# Design review: a minibinder against beta-lactamase hydrolase-like protein

Target, beta-lactamase hydrolase-like protein: MSENVGFAGQIGPEHVEQVVEKGFKSIINNRPDMEGGSEQPTSAQIEESARSAGLDYVYQPIVAGQITELDVRTFANHYNELPKPILMFCRTGNRSNNLYQLAKQMDLLDD

Starting binder: QSEEEMKRRFRRRIRYLVRQGASRERLLRFARRFAREISRFIRQLRGEEEDDDDDNFNVVPVYEGGKYTFYFVIGGLYFSITVRARHQ

Predicted starting complex, target first:
């Protein structure tokens, strides 16, 4: 069990303490702001909470159904630089998981 | 009927499209259609209901050294198909 990443659906600022308690050191937000409308917490709101709790935070929005080669390479750069374990989230976690698996298939991750 | 036969058909079609001068965007559209069909088949076999998640499948083409490698993520399956084809 050497999970360098975890995946989740949408989180909010109120969940950040739990993320820390689970041992994560970084968050990557893959969900574009406003994708779920005004009720969706913004990246800025989550980032503020994450940084206050000592987590590194990256906003890399991925348009649904449109993961590109550049997206995968950009993610891989973030992954390789960020402290692990990293929590990745989007609406359901699937987009984030797919991004990670594509990067693994392309042999871009420093593990 | 096999995974290998499906991959062979995919490769043949990509080679054909490249010979006809198809753009990389057009190749991607075909690859996405291929992935969508596989996704539907897999979900039918698993008895899964429609998932409203917008990322049920993904395809990333990479062109390098005279080869396309298409990386697929479909219903939790991860695989690639490599096709030798010179892009004009």
């Amino acid at each position: 069990m050497s999970e360098n990443v975890g995946f989740a659906g949408q989180i909010g600022p109120e969940h950040v303490e739990q993320v820390v308690e689970k041992g994560f050191k970084s968050i990557i937000n893959n969900r574009p702001d406003m994708e779920g409308g005004s009720e969706q917490p913004t990246s800025a709101q989550i980032e503020e909470s994450a940084r206050s709790a000592g987590l590194d935070y990256v906003y890399q929005p991925i348009v649904a159904g449109q993961i590109t080669e550049l997206d995968v390479r950009t993610f891989a750069n973030h992954y390789n630089e960020l402290p692990k374990p990293i929590l990745m989230f989007c609406r359901t976690g699937n987009r984030s998981n797919n991004l990670y698996q594509l990067a693994k298939q392309m042999d871009l991750l420093d593990d | 009927q096999s995974e290998e036969e499906m991959k062979r058909r995919f490769r043949r079609r990509i080679r054909y499209l490249v010979r006809q001068g198809a753009s990389r965007e057009r190749l991607l559209r075909f690859a996405r259609r291929f992935a969508r069909e596989i996704s539907r088949f897999i979900r039918q076999l698993r008895g899964e209901e429609e998932d409203d998640d917008d990322d049920n499948f993904n395809v990333v083409p990479v062109y390098e050294g005279g080869k396309y490698t298409f990386y697929f993520v479909i219903g939790g399956l991860y695989f690639s198909i490599t096709v030798r084809a010179r892009h004009q």

All structures and binding effects described here were predicted by computation, and none were measured.

## 1. F72L

Binder F72, on strand 2, hydrogen-bonded to target Q105 through its backbone. In the F72L variant, predicted binding was diminished, and the starting design remained the running best. Leucine kept the backbone bond, so the contacts did not explain the loss. The phenyl ring may have helped support the binder's own fold.

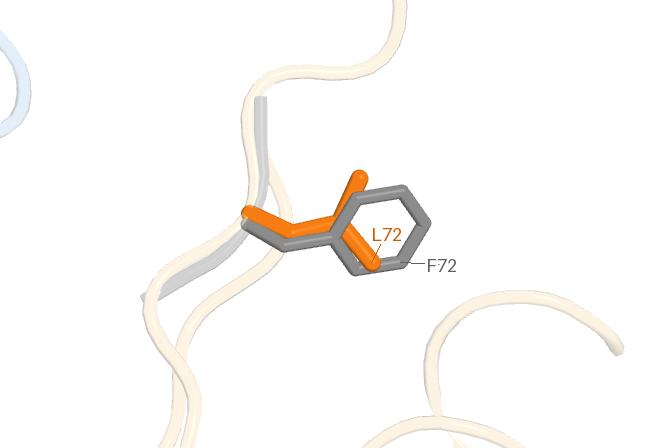
F72L is shown with the old side chain in gray and the new in orange; target residues, blue in the close-ups, are too distant to appear here. Only one of the repeated predictions is pictured each time, with dashes for its possible hydrogen bonds; the description keeps to bonds found in a majority of the models.

## 2. D52Q+Y78F

Binder loop residue D52 grazed target R91, while binder Y78, on strand 3, lay against target Q101 and Q105. Upon D52Q+Y78F, the complex was predicted to form less readily. Q52 made no lasting target contact, and F78 kept the tyrosine's partners. Losing either a negative charge near the arginine or the tyrosine hydroxyl could have mattered, but the two were not separated.

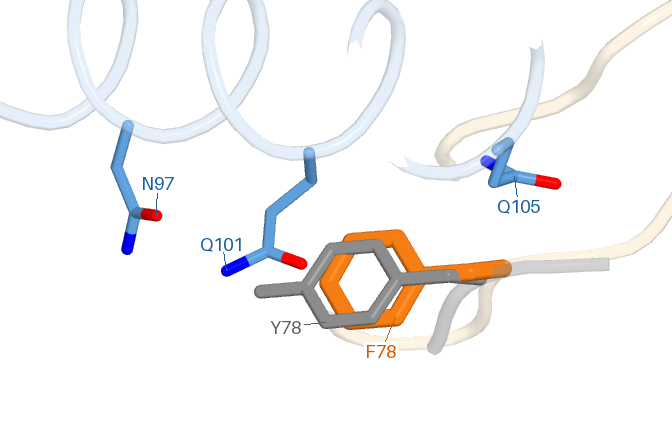
Y78F is shown with target N97, Q101 and Q105.

## 3. F72Q

Glutamine replaced binder F72, whose backbone bonded to target Q105. For F72Q, predicted binding was far lower. The binder could not be placed reliably on the target, leaving no contacts to interpret. Since glutamine can make the same backbone bond, a plausible cause was the loss of hydrophobic packing that held strand 2 in position.

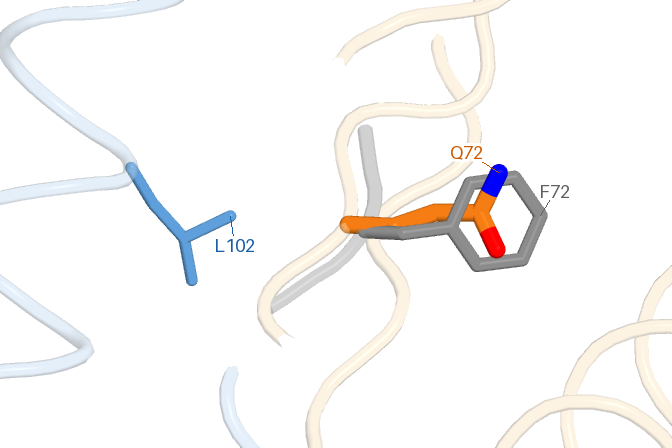
F72Q is shown with target L102.

## 4. D54K

Binder loop residue D54 touched target A64 and formed a salt bridge with target R95, but also sat near the like charge of target E35. What D54K produced was essentially unaltered binding in the prediction, and it was not kept. K54 only brushed target A64 and G65. Binder D53 lost its hydrogen bond to target N94, and binder D55 its packing against target R95. Relief of the repulsion may have offset these losses.

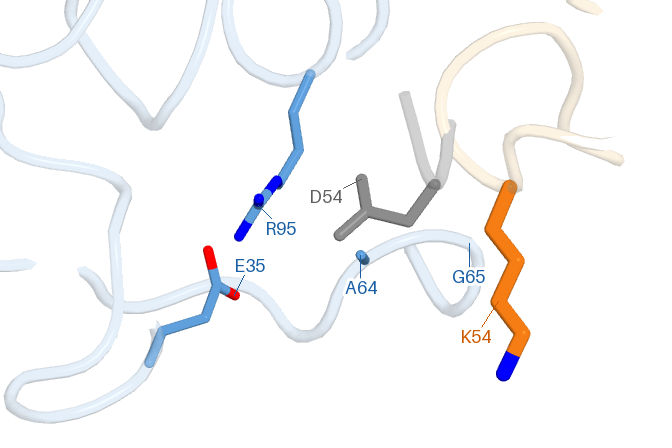
D54K is shown with target E35, A64, G65 and R95.

## 5. Y71S+V73K

On binder strand 2, Y71 rested against target Q105 and M106, and V73 against target N98 and L102. In the Y71S+V73K variant, predicted binding was greatly diminished. No dependable arrangement of the complex emerged. Removing a broad ring and placing a charge beside a leucine could each have disrupted packing on this target helix.

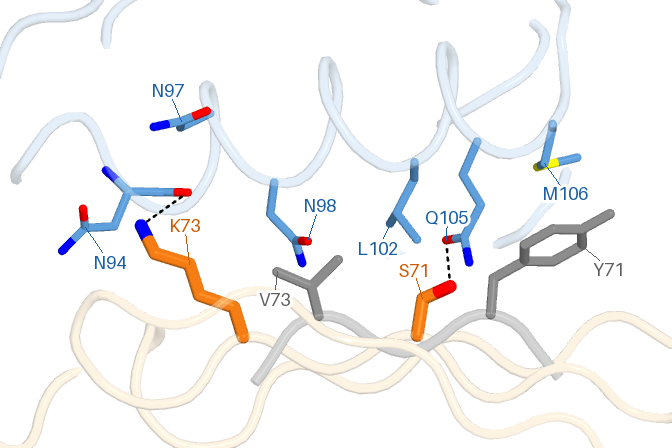
Y71S+V73K is shown with target N94, N97, N98, L102, Q105 and M106.

## 6. V62I

Binder V62, on strand 1, sat against target E69. Upon V62I, the complex was predicted to form less readily. Isoleucine kept that contact and also reached target M106, but binder D53 lost its bond to target N94 and binder Y78 its packing with target Q105. The extra carbon may have nudged the binder out of its best fit.

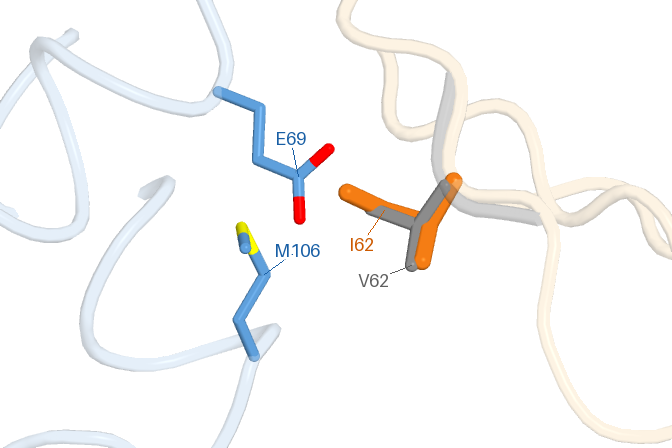
V62I is shown with target E69 and M106.

## 7. D55N

Binder loop residue D55 lay against target R95 in a salt bridge, hydrogen-bonded to the backbone of target G65, and used its own backbone to bond to target N98. For D55N, predicted binding was about steady, and the running best stood. N55 exchanged those interactions for packing against target A64 and G65, while binder D53 lost its bond to target N94. The loop apparently had alternative placements of similar value.

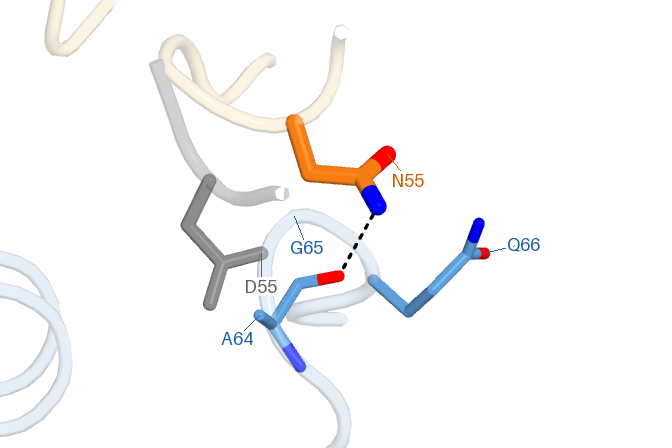
D55N is shown with target A64, G65 and Q66, with the old binder laid onto the new pose.

## 8. V60F

Binder V60, on strand 1, nestled among target I67, T68, E69 and L102. What V60F produced was far weaker predicted binding. The complex had no trustworthy structure. Valine was already closely surrounded, so the much larger ring probably did not fit without pushing the two surfaces apart.

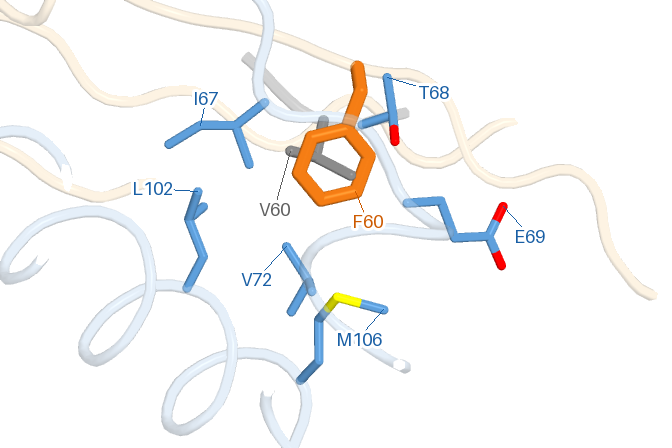
V60F is shown with target I67, T68, E69, V72, L102 and M106.

## 9. D53I+D54Y

In the binder loop, D53 hydrogen-bonded to target N94, and D54 met target A64 and R95 near target E35. In the D53I+D54Y variant, predicted binding was diminished. I53 found no stable partner, and Y54 retained only the contact with target A64. Bulky, uncharged side chains may have suited this polar patch poorly, though neither substitution was tested alone.

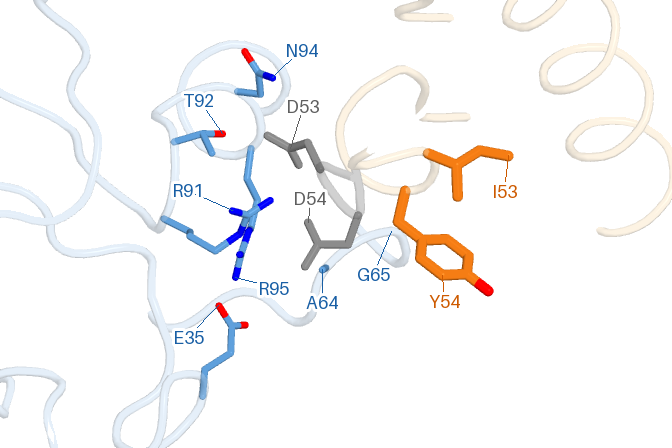
D53I+D54Y is shown with target E35, A64, G65, R91, T92, N94 and R95.

## 10. V73N+Y78H

Binder V73 contacted target N98 and L102, and binder Y78 contacted target Q101 and Q105. Upon V73N+Y78H, the complex was predicted to form less readily. N73 kept the valine's neighbours and added a hydrogen bond to target N98, while H78 retained only target Q105. The new bond may not have repaid the cost of burying an amide beside a leucine, but the histidine could also have been responsible.

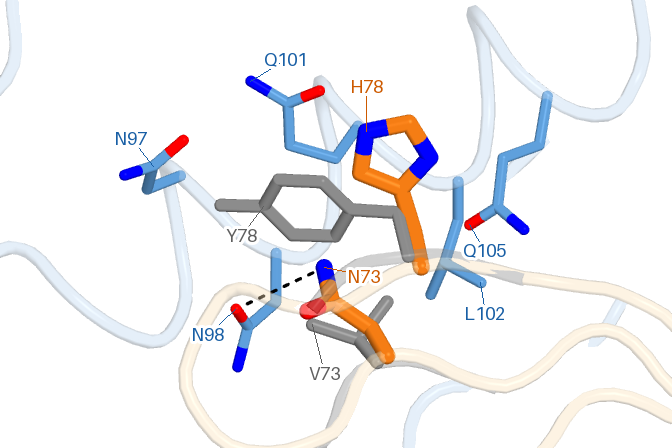
V73N+Y78H is shown with target N97, N98, Q101, L102 and Q105.

## 11. D55M+N58L

Binder D55 engaged target G65, R95 and N98, while binder N58, on strand 1, leaned on target I67. For D55M+N58L, predicted binding was lower. M55 had no persistent contact, and L58 met target G65 and I67. Binder Y78 gained a hydrogen bond to target N98, but binder D53, V60 and F72 lost their respective contacts with target N94, I67 and Q105. Such scattered changes suggested that the pair had shifted the whole sheet.

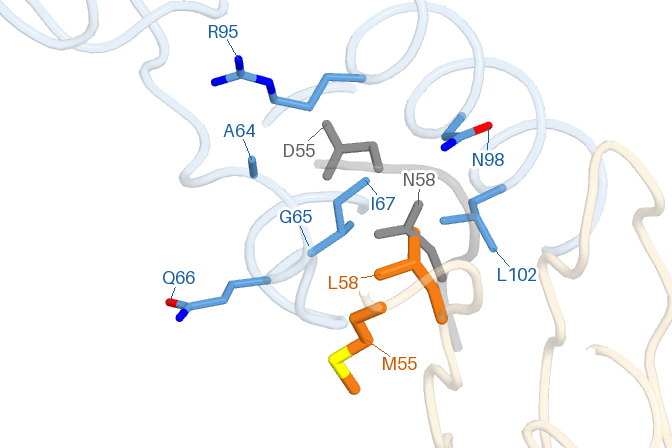
D55M+N58L is shown with target A64, G65, Q66, I67, R95, N98 and L102.

## 12. R24K+P61A

Binder R24, on helix 2, had no consistent target contact, and binder P61, on strand 1, only grazed target E69. What R24K+P61A produced was tighter predicted binding, and this variant became the running best.

K24 formed a salt bridge with target E69, which A61 still touched only lightly. Binder D53 lost its bond to target N94, and binder D55 its packing and salt bridge with target R95. The gain could have come from the new charge pair, from a more regular strand once proline was gone, or from both.

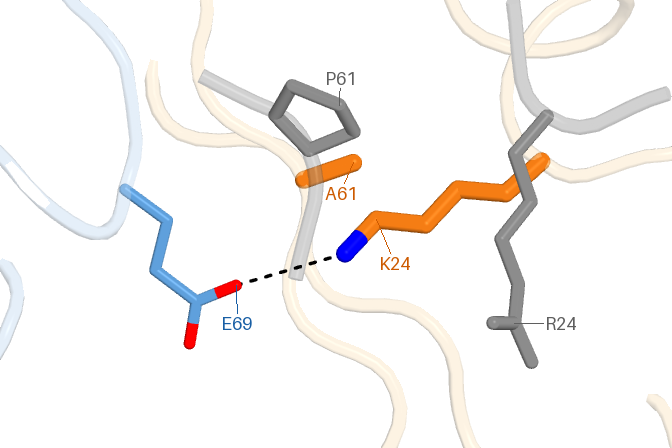
R24K+P61A is shown with target E69.

## 13. F72Y

In the new running best, binder F72 still bonded through its backbone to target Q105. In the F72Y variant, predicted binding was diminished. The bond survived, so the contacts again offered no explanation. With leucine and glutamine also faring worse, the position seemed to prefer a ring without a polar group, perhaps for packing within the binder.

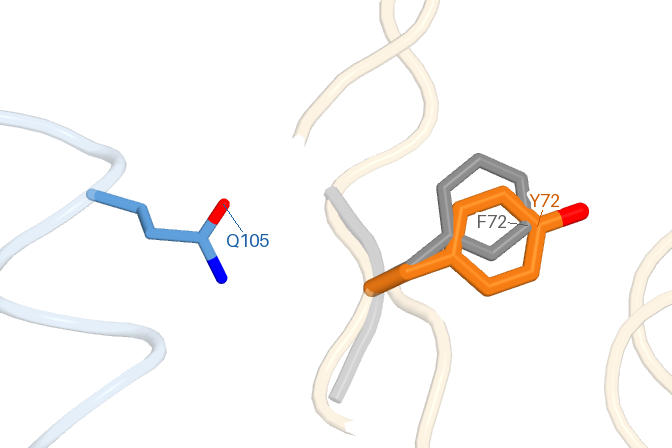
F72Y is shown with target Q105.

## 14. Y71Q

Binder Y71 covered target Q105 and M106. Upon Y71Q, the complex was predicted to form far less readily. The binder's position on the target became uncertain. This substitution isolated the importance of position 71, and suggested that a flexible amide could not replace the ring's broad surface against methionine.

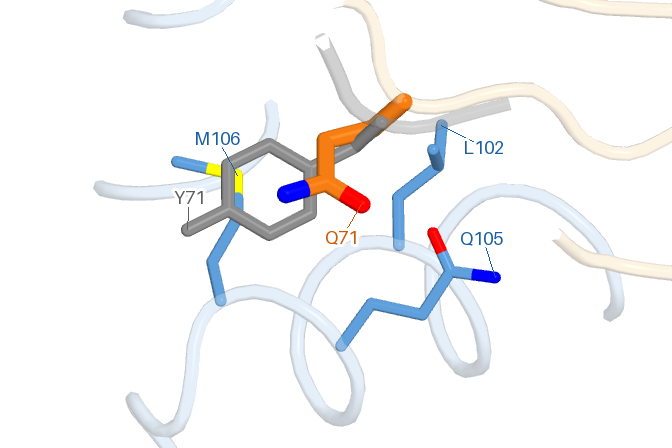
Y71Q is shown with target L102, Q105 and M106.

## 15. D54A

In the running best, binder D54 only skimmed target R91, T92 and N94. For D54A, predicted binding was roughly steady, and the substitution was not kept. A54 settled against target A64, while binder D55 recovered its packing and salt bridge with target R95 and its backbone bond to target N98. As with D54K, rearranging these loop contacts seemed to have little net effect.

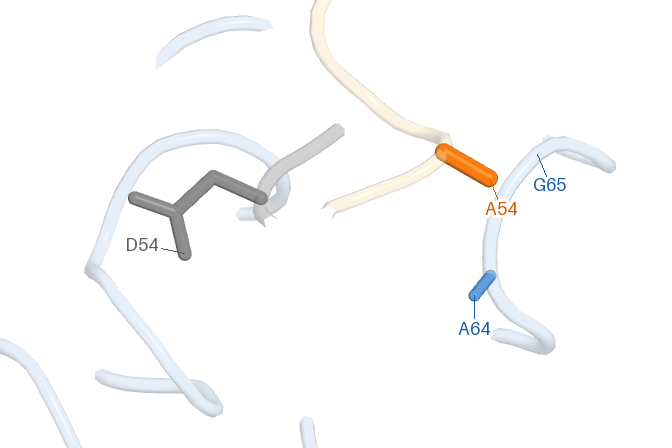
D54A is shown with target A64 and G65, with the old binder laid onto the new pose.

## 16. Y78S

Binder Y78 now rested against target Q101. What Y78S produced was tighter predicted binding, and it joined R24K+P61A in the running best. S78 contacted target Q105, binder V73 gained target Q101, and binder D55 regained its salt bridge to target R95 and backbone bond to target N98. The small side chain may have let the sheet sit closer to the helix than the rings tried here had allowed.

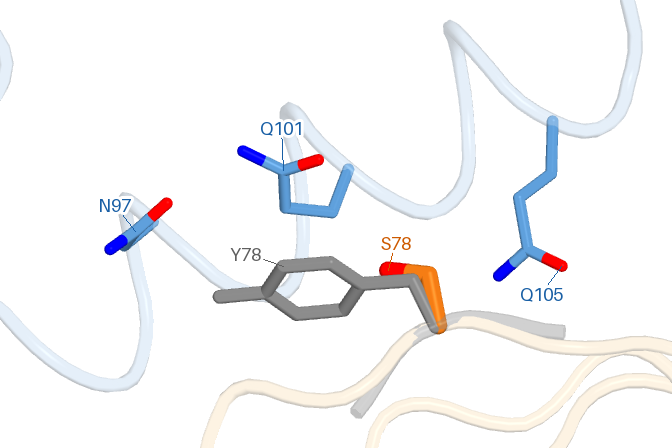
Y78S is shown with target N97, Q101 and Q105.

## 17. D55H+Y71L

Binder D55 held a salt bridge to target R95 and a backbone bond to target N98, while binder Y71 lay across target Q105 and M106. In the D55H+Y71L variant, predicted binding was greatly diminished. H55 touched only target G65, L71 kept the tyrosine's partners, and binder V62 gained target M106. Earlier sensitivity at position 71 made the lost ring a plausible cause, although the histidine's share remained unknown.

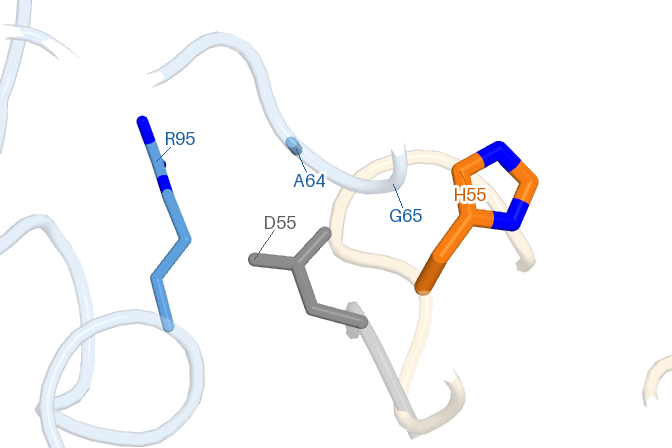
D55H is shown with target A64, G65 and R95.

## 18. N58A

Binder N58 sat against target I67. For N58A, predicted binding was far higher, and this variant became the running best. A58 met target N98 instead, and binder D54 gained packing against target A64. Alanine probably fitted more easily between the target's loop and helix, with no amide to strip of water. A preference for small size would also fit the earlier leucine result, though that variant included D55M.

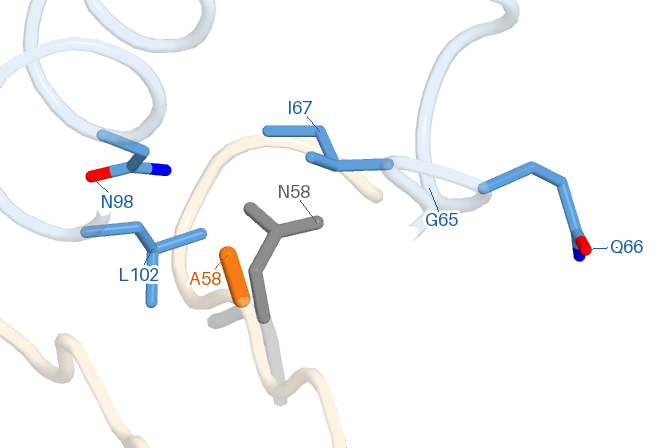
N58A is shown with target G65, Q66, I67, N98 and L102.

## The final design and what the target wanted

The best design overall carried R24K+N58A+P61A+Y78S and was predicted to bind far better than the start, with a confidently modelled interface.

Final binder: QSEEEMKRRFRRRIRYLVRQGASKERLLRFARRFAREISRFIRQLRGEEEDDDDDNFAVVAVYEGGKYTFYFVIGGLSFSITVRARHQ

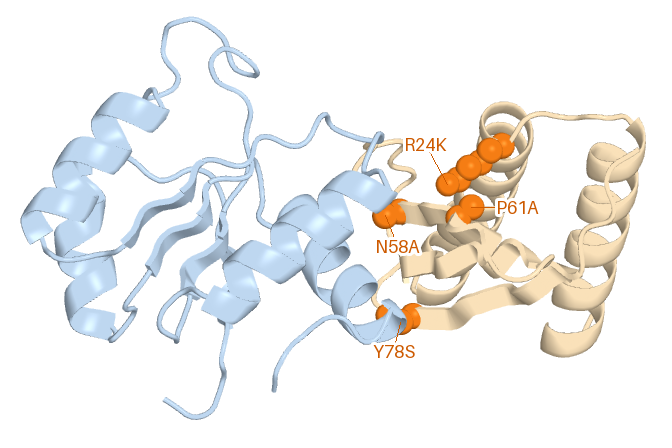
The whole final complex is shown with the target in pale blue, the binder in pale orange and the side chains changed by R24K+N58A+P61A+Y78S as orange spheres.

The predictions favored a binder sheet fitted closely against target N98, Q101, L102, Q105 and M106, extending across to target I67 and E69. On the binder, the clearest requirements were a compact valine at 60, a tyrosine ring at 71 and phenylalanine at 72. The backbones of binder F72 and F79 hydrogen-bonded to target Q105. Valine was also preferred at binder 62 and, on evidence from paired substitutions only, at 73.

Small side chains were favored at binder 58 and 78, where alanine and serine each improved predicted binding as single substitutions. Binder K24, facing target E69, was favored together with A61, and their contributions remained unresolved.

The binder's acidic loop ended with D53 paired to target R91 and D55 to target R91 and R95. These charges suited the site but appeared less decisive, since D54K, D54A and D55N each changed predicted binding little. Every paired substitution involving this loop nevertheless fared worse.

The predictions argued against extra bulk at binder 60 or 62, removing the ring at 71, replacing F72 and, less certainly, adding polarity at 73. New contacts alone were a poor guide, as several variants gained one and still lost predicted affinity.